Nanobody variants against Bacillus subtilis YuzF

The target is the uncharacterized protein YuzF: MVNQGSPQLVSLVDPYVYQTIKKLIGSRFVIQTVRDTVRGRLIDVKPDHITIEGARNSVCLIRIQHMISVTPDYSERV

The starting nanobody, numbered sequentially along its chain: QVQLQESGGGLVQPGGSLRLSCAASGFNFRYYIMSWVRQAPGEGREWVSDISPGDGRTFYADSVKGRFTIARDNVKNTLYLLMDSLKSDDTAVYYCAREDLDFRGGRPNSYHWGQGTQVTVSS

In silico complex, binder last:
């Protein structure tokens, strides 16, 4: 795995978490956050947030520091 | 419940090859990052390789890059590690692992582990 440009973040985000989440791009997930639960396909990962594509091509950005867990969503197959 | 069963370990000469297998059950195998991790006598556990769900991208520790190949079979729910050009430093118990993502504390903090399979490379 390659870290292309180590970001200089003041946040609590662990660089290992970022590198791990990148391995999941393209798959569908249920993401529990501090506020709510978000369901969709992981389409982009940045050092401080991820981008989830939900129903009808909706897009949700989630700050990594607000995430509690990421669980595979296999309830529907393409 | 999650079950991971490694097999294929054994005694092999330096320069030899070995294929490890890990049979998975009790979860939807195809949706998880799967890993090989090894532990040499008296050492901590050392990450060896990961394979992503979906497109199956592979990742290797520098110590095994070019010699080991990780693969998965999502029909048979089986993880593989093909080890070539084995060296005495590769002697270890090899564990199959499923990575769970739980960010409390700022990093993934749990794996489900198999029982391990011993690989011994002896001169």
């Amino acid at each position: 795995m390659v870290n292309q440009g180590s970001p200089q973040l003041v946040s609590l985000v662990d660089p290992y978490v970022y590198q791990t989440i990148k391995k999941l791009i393209g798959s569908r997930f249920v993401i529990q956050t501090v506020r709510d639960t978000v369901r969709g396909r992981l389409i982009d990962v940045k050092p401080d947030h991820i981008t989830i594509e939900g129903a009808r091509n909706s897009v949700c950005l989630i700050r990594i520091q607000h995430m509690i867990s990421v669980t595979p969503d296999y309830s529907e197959r393409v | 419940q999650v079950q991971l069963q490694e097999s294929g370990g054994g005694l092999v000469q330096p320069g030899g090859s070995l294929r490890l297998s890990c049979a998975a059950s009790g979860f939807n195998f195809r949706y998880y990052i799967m890993s090989w991790v090894r532990q040499a006598p008296g050492e901590g556990r050392e990450w060896v390789s990961d394979i992503s769900p979906g497109d199956g991208r592979t990742f290797y520790a520098d110590s095994v890059k070019g010699r080991f190949t990780i693969a998965r079979d999502n029909v048979k729910n089986t993880l593989y590690l093909l080890m070539d050009s084995l060296k005495s430093d590769d002697t270890a118990v090899y564990y199959c692992a499923r990575e769970d993502l739980d960010f409390r504390g700022g990093r993934p903090n749990s794996y489900h582990w198999g029982q391990g399979t011993q690989v011994t490379v002896s001169s």

All structures and outcomes here are computed, not measured, and real binding may differ.

Round 1. Is tyrosine in place of the binder's Asp50, in CDR2, expected to harm binding?

Prediction: No, it is neutral; both designs fare equally poorly. Neither has a reliable pose, so contacts cannot show what trading an acid for an aromatic ring does. The start remains the running best.

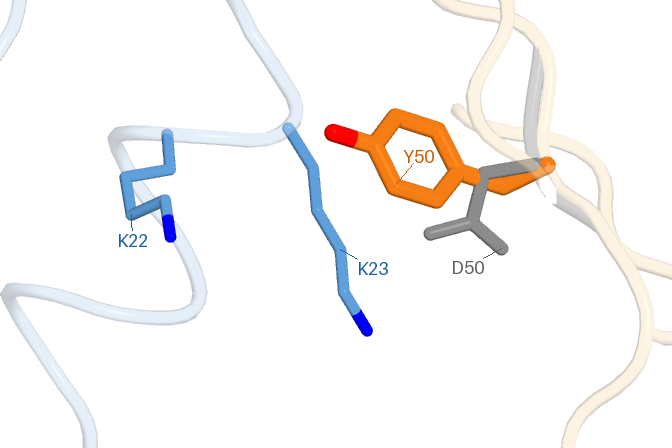
Tyrosine in place of Asp50 near target Lys22 and Lys23, with the old side chain gray, the new one orange and target residues blue. These views use one predicted model apiece and draw its polar contacts as dashes; the discussion ignores those that don't recur across predictions.

Round 2. What does isoleucine in place of the binder's Tyr31, in CDR1, do to predicted affinity?

Prediction: It leaves it just as poor. The binder's placement is uncertain with either the ring or the branched chain, and Tyr31 stays.

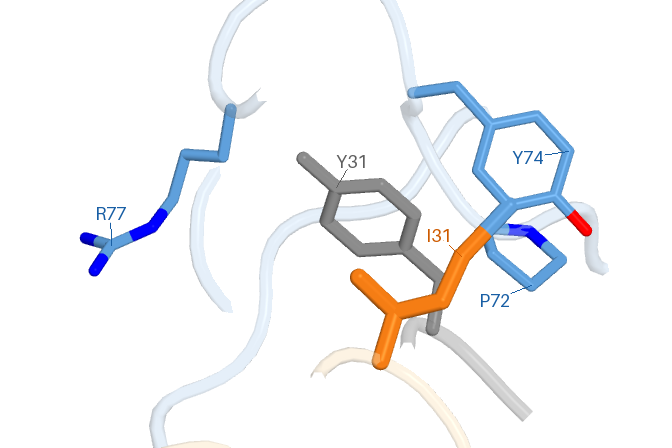
Isoleucine in place of Tyr31, with target Pro72, Tyr74 and Arg77.

Round 3. How does isoleucine in place of the binder's Asp102, in CDR3, affect modelled binding?

Prediction: It leaves binding equally poor. Exchanging a charge for a hydrophobic group still yields no dependable pose, and the change is dropped.

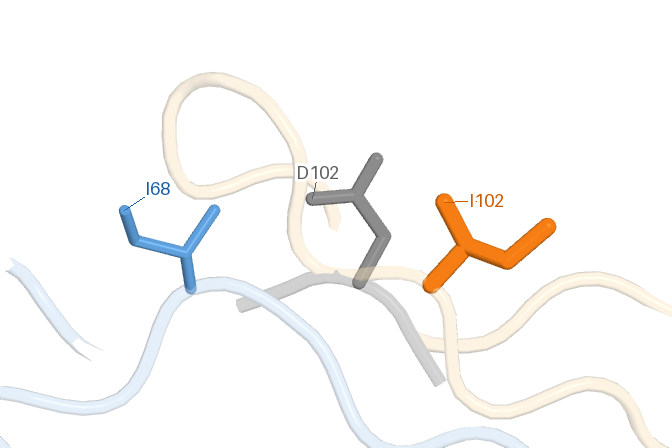
Isoleucine in place of Asp102, with target Ile68.

Round 4. Claim: a binder with isoleucine in place of Asn109, in CDR3, is predicted to bind about as well as the running best. True or false?

Prediction: False; the variant binds better. The previously unsettled binder now has a defined pose, with Ile109 against target Tyr16, Val17 and Thr20. This largely nonpolar helix face probably suits a hydrocarbon better than a polar amide. The change is carried forward.

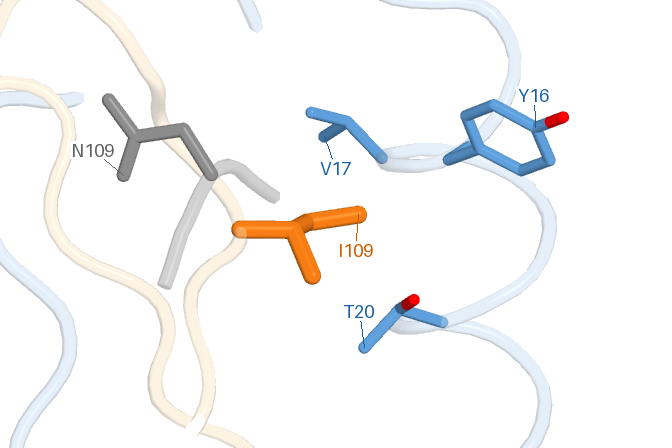
Isoleucine in place of Asn109, with target Tyr16, Val17 and Thr20.

Round 5. Is tyrosine in place of the binder's Asn28, in CDR1, deleterious to modelled binding?

Prediction: No; it is advantageous. Both side chains rest against target Tyr74, but an aromatic ring plausibly offers it a broader surface than a short amide does. Tyr28 is kept.

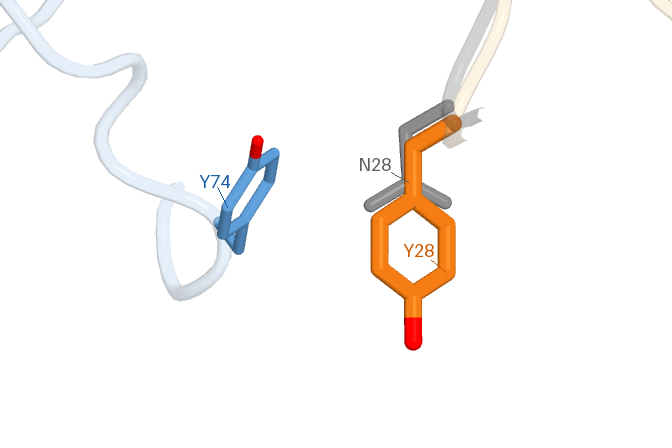
Tyrosine in place of Asn28, with target Tyr74.

Round 6. What does lysine in place of the binder's Ser52, in CDR2, do to expected affinity?

Prediction: It reduces it greatly. Ser52 hydrogen-bonds to the backbone of target Lys23, whereas the lysine variant cannot be placed reliably. A long, charged chain probably does not fit where a small hydroxyl approaches the backbone. Ser52 stays.

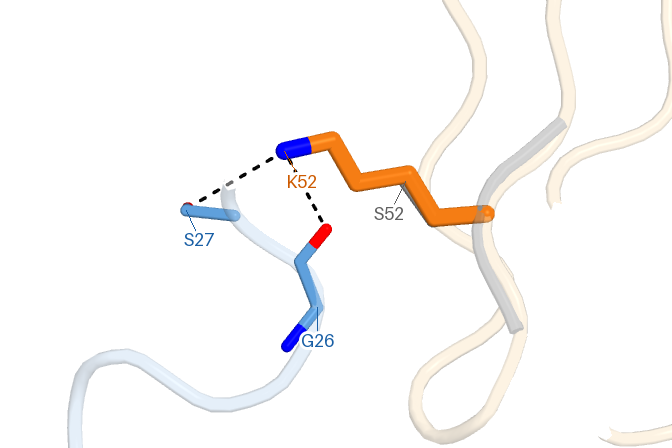
Lysine in place of Ser52, with target Gly26 and Ser27.

Round 7. Can you explain what tryptophan in place of the binder's Tyr32, in CDR1, does to predicted binding?

Prediction: It impairs binding. Like tyrosine, tryptophan lies against target Pro72 and hydrogen-bonds to Tyr74, and it adds packing with Tyr74. Binder Arg30 and Tyr31 also gain polar contacts with target Glu76. These gains do not explain the setback, and Tyr32 stays.

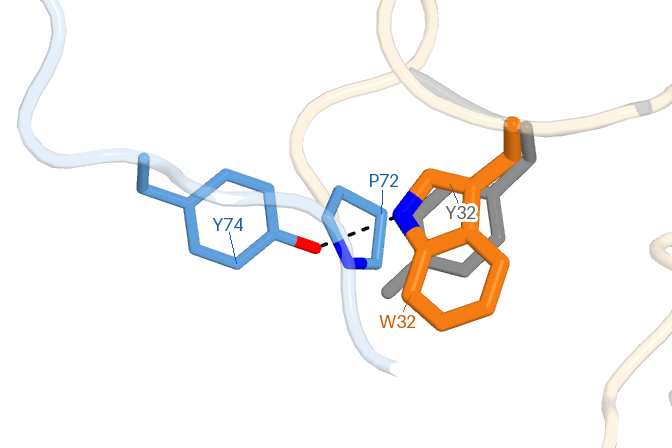
Tryptophan in place of Tyr32, with target Pro72 and Tyr74.

Round 8. Claim: a binder with leucine in place of Ile33, in CDR1, roughly matches the running best in predicted binding. True or false?

Prediction: False; the variant binds far better. Isoleucine sits against target Leu24, while leucine only grazes Thr20, Lys23 and Leu24. Elsewhere, binder Leu101 gains packing with target Ile21 and a backbone hydrogen bond with Val70, and binder Arg30 reaches target Val78, although binder Tyr111 loses its hydrogen bond to target Tyr16. Moving the side chain's branch point may let neighbouring loops seat better. Leu33 is carried forward.

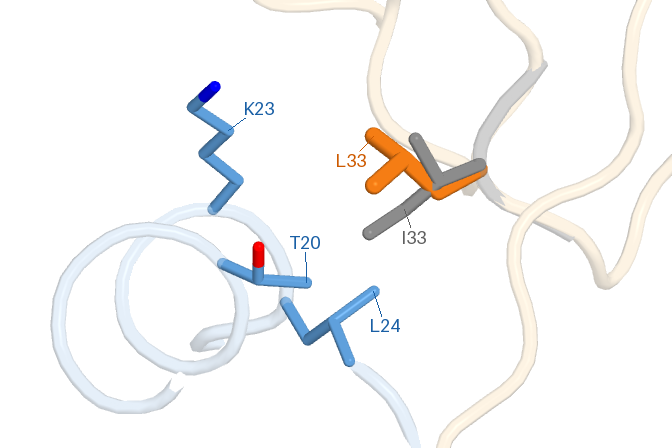
Leucine in place of Ile33, with target Thr20, Lys23 and Leu24.

Round 9. Is serine in place of the binder's Asp102 expected to be deleterious to binding?

Prediction: Yes, deleterious. Aspartate brushes Ile68 and Ser69 on a target strand, and serine brushes only Ile68. Hydrogen bonds appear elsewhere, but binder Leu101 loses its backbone bond to target Val70. Aspartate may help shape CDR3, and it is retained.

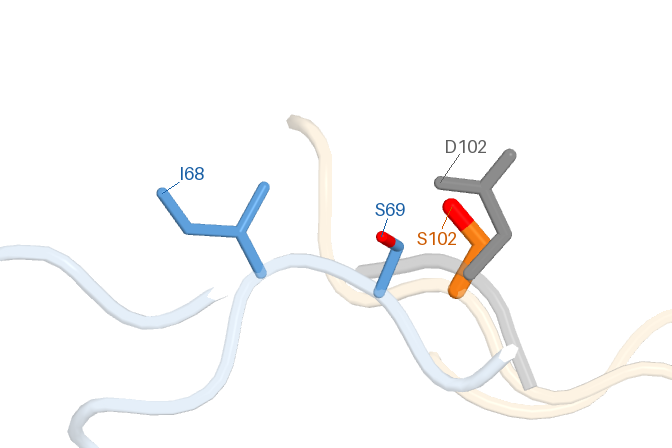
Serine in place of Asp102, with target Ile68 and Ser69.

Round 10. What does leucine in place of the binder's Asp102 do to computed affinity?

Prediction: It reduces it sharply. Leucine touches target Ile68 and Ser69 as lightly as aspartate does. Binder Pro108 and Ile109 both lose their packing with target Val17, despite new contacts further along that helix. This again suggests an indirect role in loop shape for Asp102, which stays.

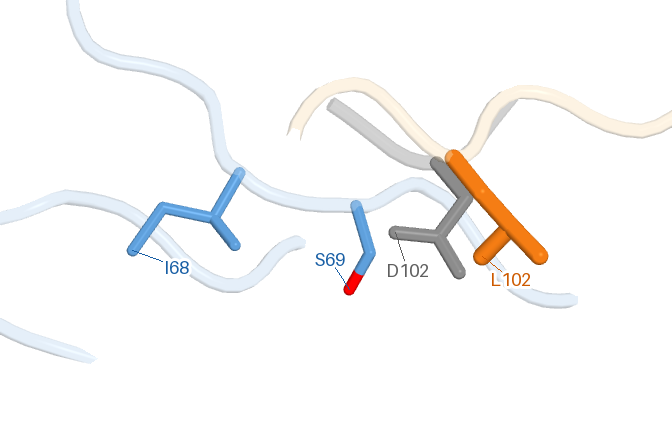
Leucine in place of Asp102, with target Ile68 and Ser69.

Round 11. How does threonine in place of the binder's Tyr28 affect modelled binding?

Prediction: It impairs binding. Threonine still meets target Tyr74 but, like asparagine, probably covers less of it than a ring does. Binder Arg30 also loses contact with target Val78. Tyr28 stays.

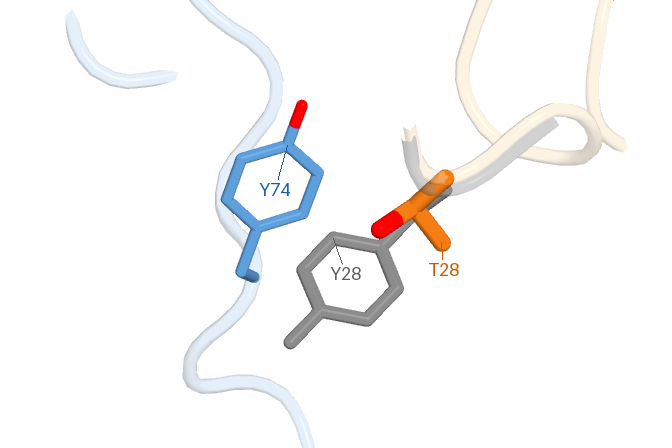
Threonine in place of Tyr28, with target Tyr74.

Round 12. Claim: a binder with glutamate in place of Tyr31 and the running best are expected to bind about equally. True or false?

Prediction: False; the variant binds worse. Glutamate keeps the packing against target Pro72 and Tyr74 but brings a negative charge close to target Glu76. Repulsion may outweigh the new salt bridge between that residue and binder Arg30. Tyr31 stays.

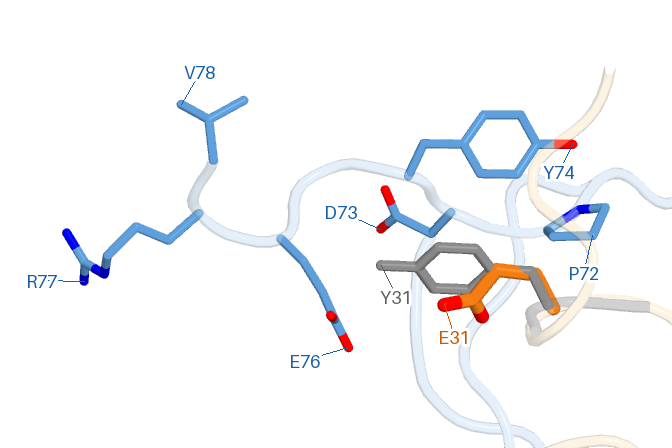
Glutamate in place of Tyr31, with target Pro72, Tyr74 and Glu76.

Round 13. Is isoleucine in place of the binder's Gly106, in CDR3, deleterious to predicted binding?

Prediction: No, it is about neutral. Neither residue makes lasting contact with the target, so the added bulk apparently has nothing to lean on. The change is not kept.

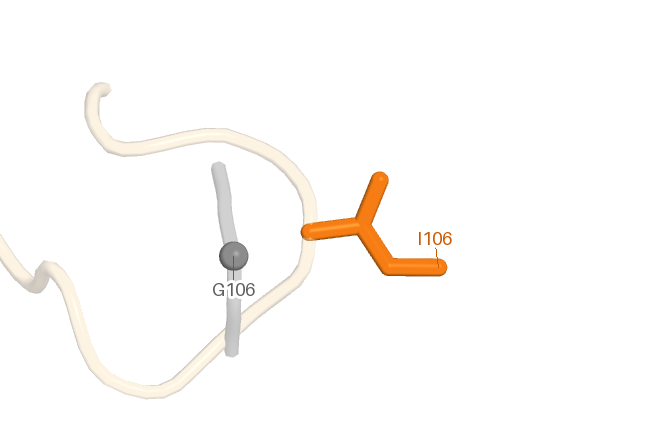
Isoleucine in place of Gly106, with no target residue near enough to draw.

Round 14. What does isoleucine in place of the binder's Pro108, in CDR3, do to expected affinity?

Prediction: It reduces it. Isoleucine keeps proline's contact with target Val17 and also meets Asp14. Putting hydrocarbon against an acid, or losing proline's rigidity, may be the cost. Pro108 stays.

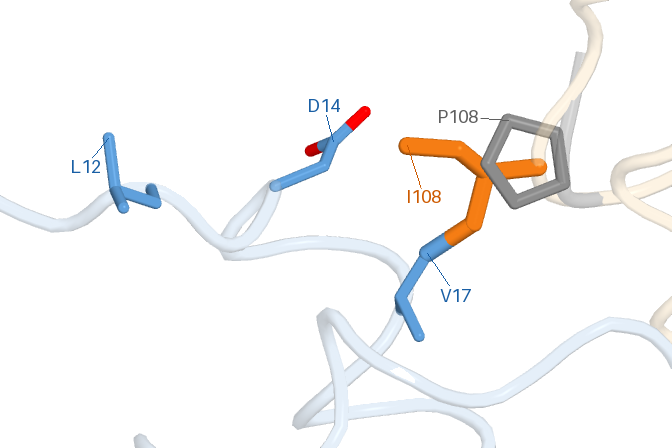
Isoleucine in place of Pro108, with target Leu12, Asp14 and Val17.

Round 15. Can you explain what glutamate in place of the binder's Leu101, in CDR3, does to modelled binding?

Prediction: It impairs binding severely. Leucine nestles against target Ile21 and Val70 and shares a backbone hydrogen bond with Val70. With glutamate, no trustworthy pose remains, probably because burying a charge in this hydrophobic patch is costly. Leu101 stays.

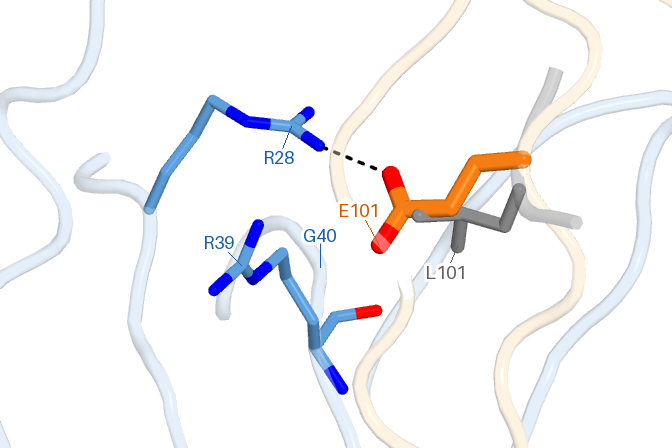
Glutamate in place of Leu101, with target Arg28, Arg39 and Gly40.

Round 16. Claim: a binder with isoleucine in place of Glu99, in CDR3, is predicted to bind about as well as the running best. True or false?

Prediction: False; the variant binds better. Both residues only skim target Thr20. Binder Tyr111 regains its hydrogen bond to target Tyr16, but poorer variants show that bond too, so contacts alone do not explain the gain. Removing a charge beside a mostly nonpolar surface may help. Ile99 is carried forward.

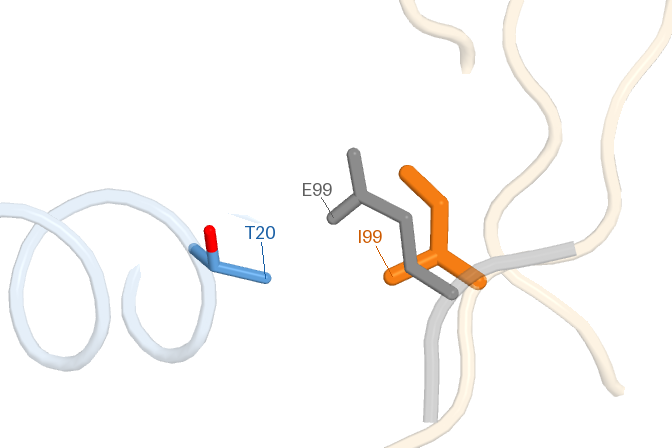
Isoleucine in place of Glu99, with target Thr20.

Round 17. Is serine in place of the binder's Tyr32 deleterious to predicted binding?

Prediction: Yes, strongly so. Serine seems too short to keep tyrosine's packing with target Pro72 or its hydrogen bond to Tyr74. Binder Phe103 also shifts partners, losing target Val17 and its backbone bond with Ile68. Tyr32 stays.

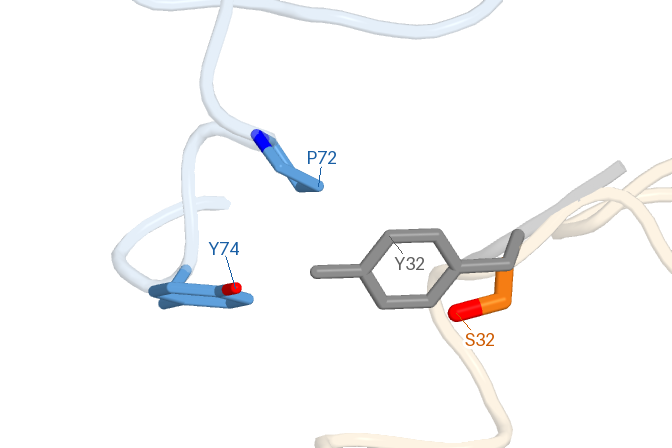
Serine in place of Tyr32, with target Pro72 and Tyr74.

The best design overall carries Tyr28, Leu33, Ile99 and Ile109. It is predicted to bind far better than the start, with moderate confidence in its interface: QVQLQESGGGLVQPGGSLRLSCAASGFYFRYYLMSWVRQAPGEGREWVSDISPGDGRTFYADSVKGRFTIARDNVKNTLYLLMDSLKSDDTAVYYCARIDLDFRGGRPISYHWGQGTQVTVSS

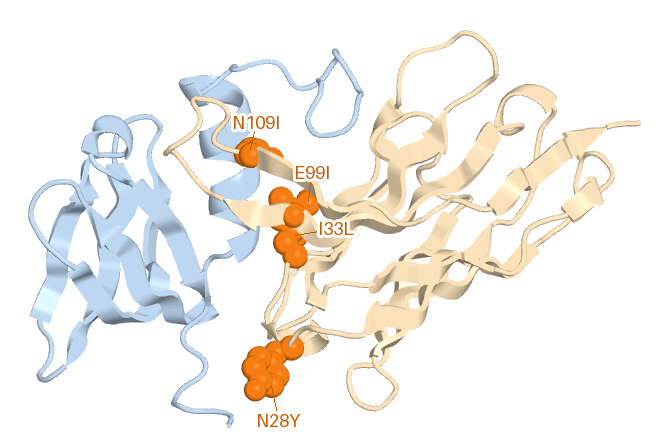
The final complex, with the target pale blue, the binder pale orange and side chains that differ from the start as orange spheres.

The predictions favor a hydrophobic CDR3 surface: Ile109 on target Tyr16, Val17 and Thr20, Pro108 on target Val17, and Leu101 on target Ile21 and Val70. Binder Phe103, never varied, extends this surface to target Ile64, Met67 and Ile68. Around target Pro72 and Tyr74, they favor tyrosines at binder positions 28, 31 and 32. Target Lys23 takes polar partners: a hydrogen bond from the binder's small Ser52 and a salt bridge from its Asp50. Binder Leu33, Ile99 and Asp102 are preferred despite limited direct contact.

In the binder, the predictions argue against glutamate at 31 or 101, lysine at 52, small polar residues at 28, either serine or tryptophan at 32, serine or leucine at 102, and isoleucine at 108.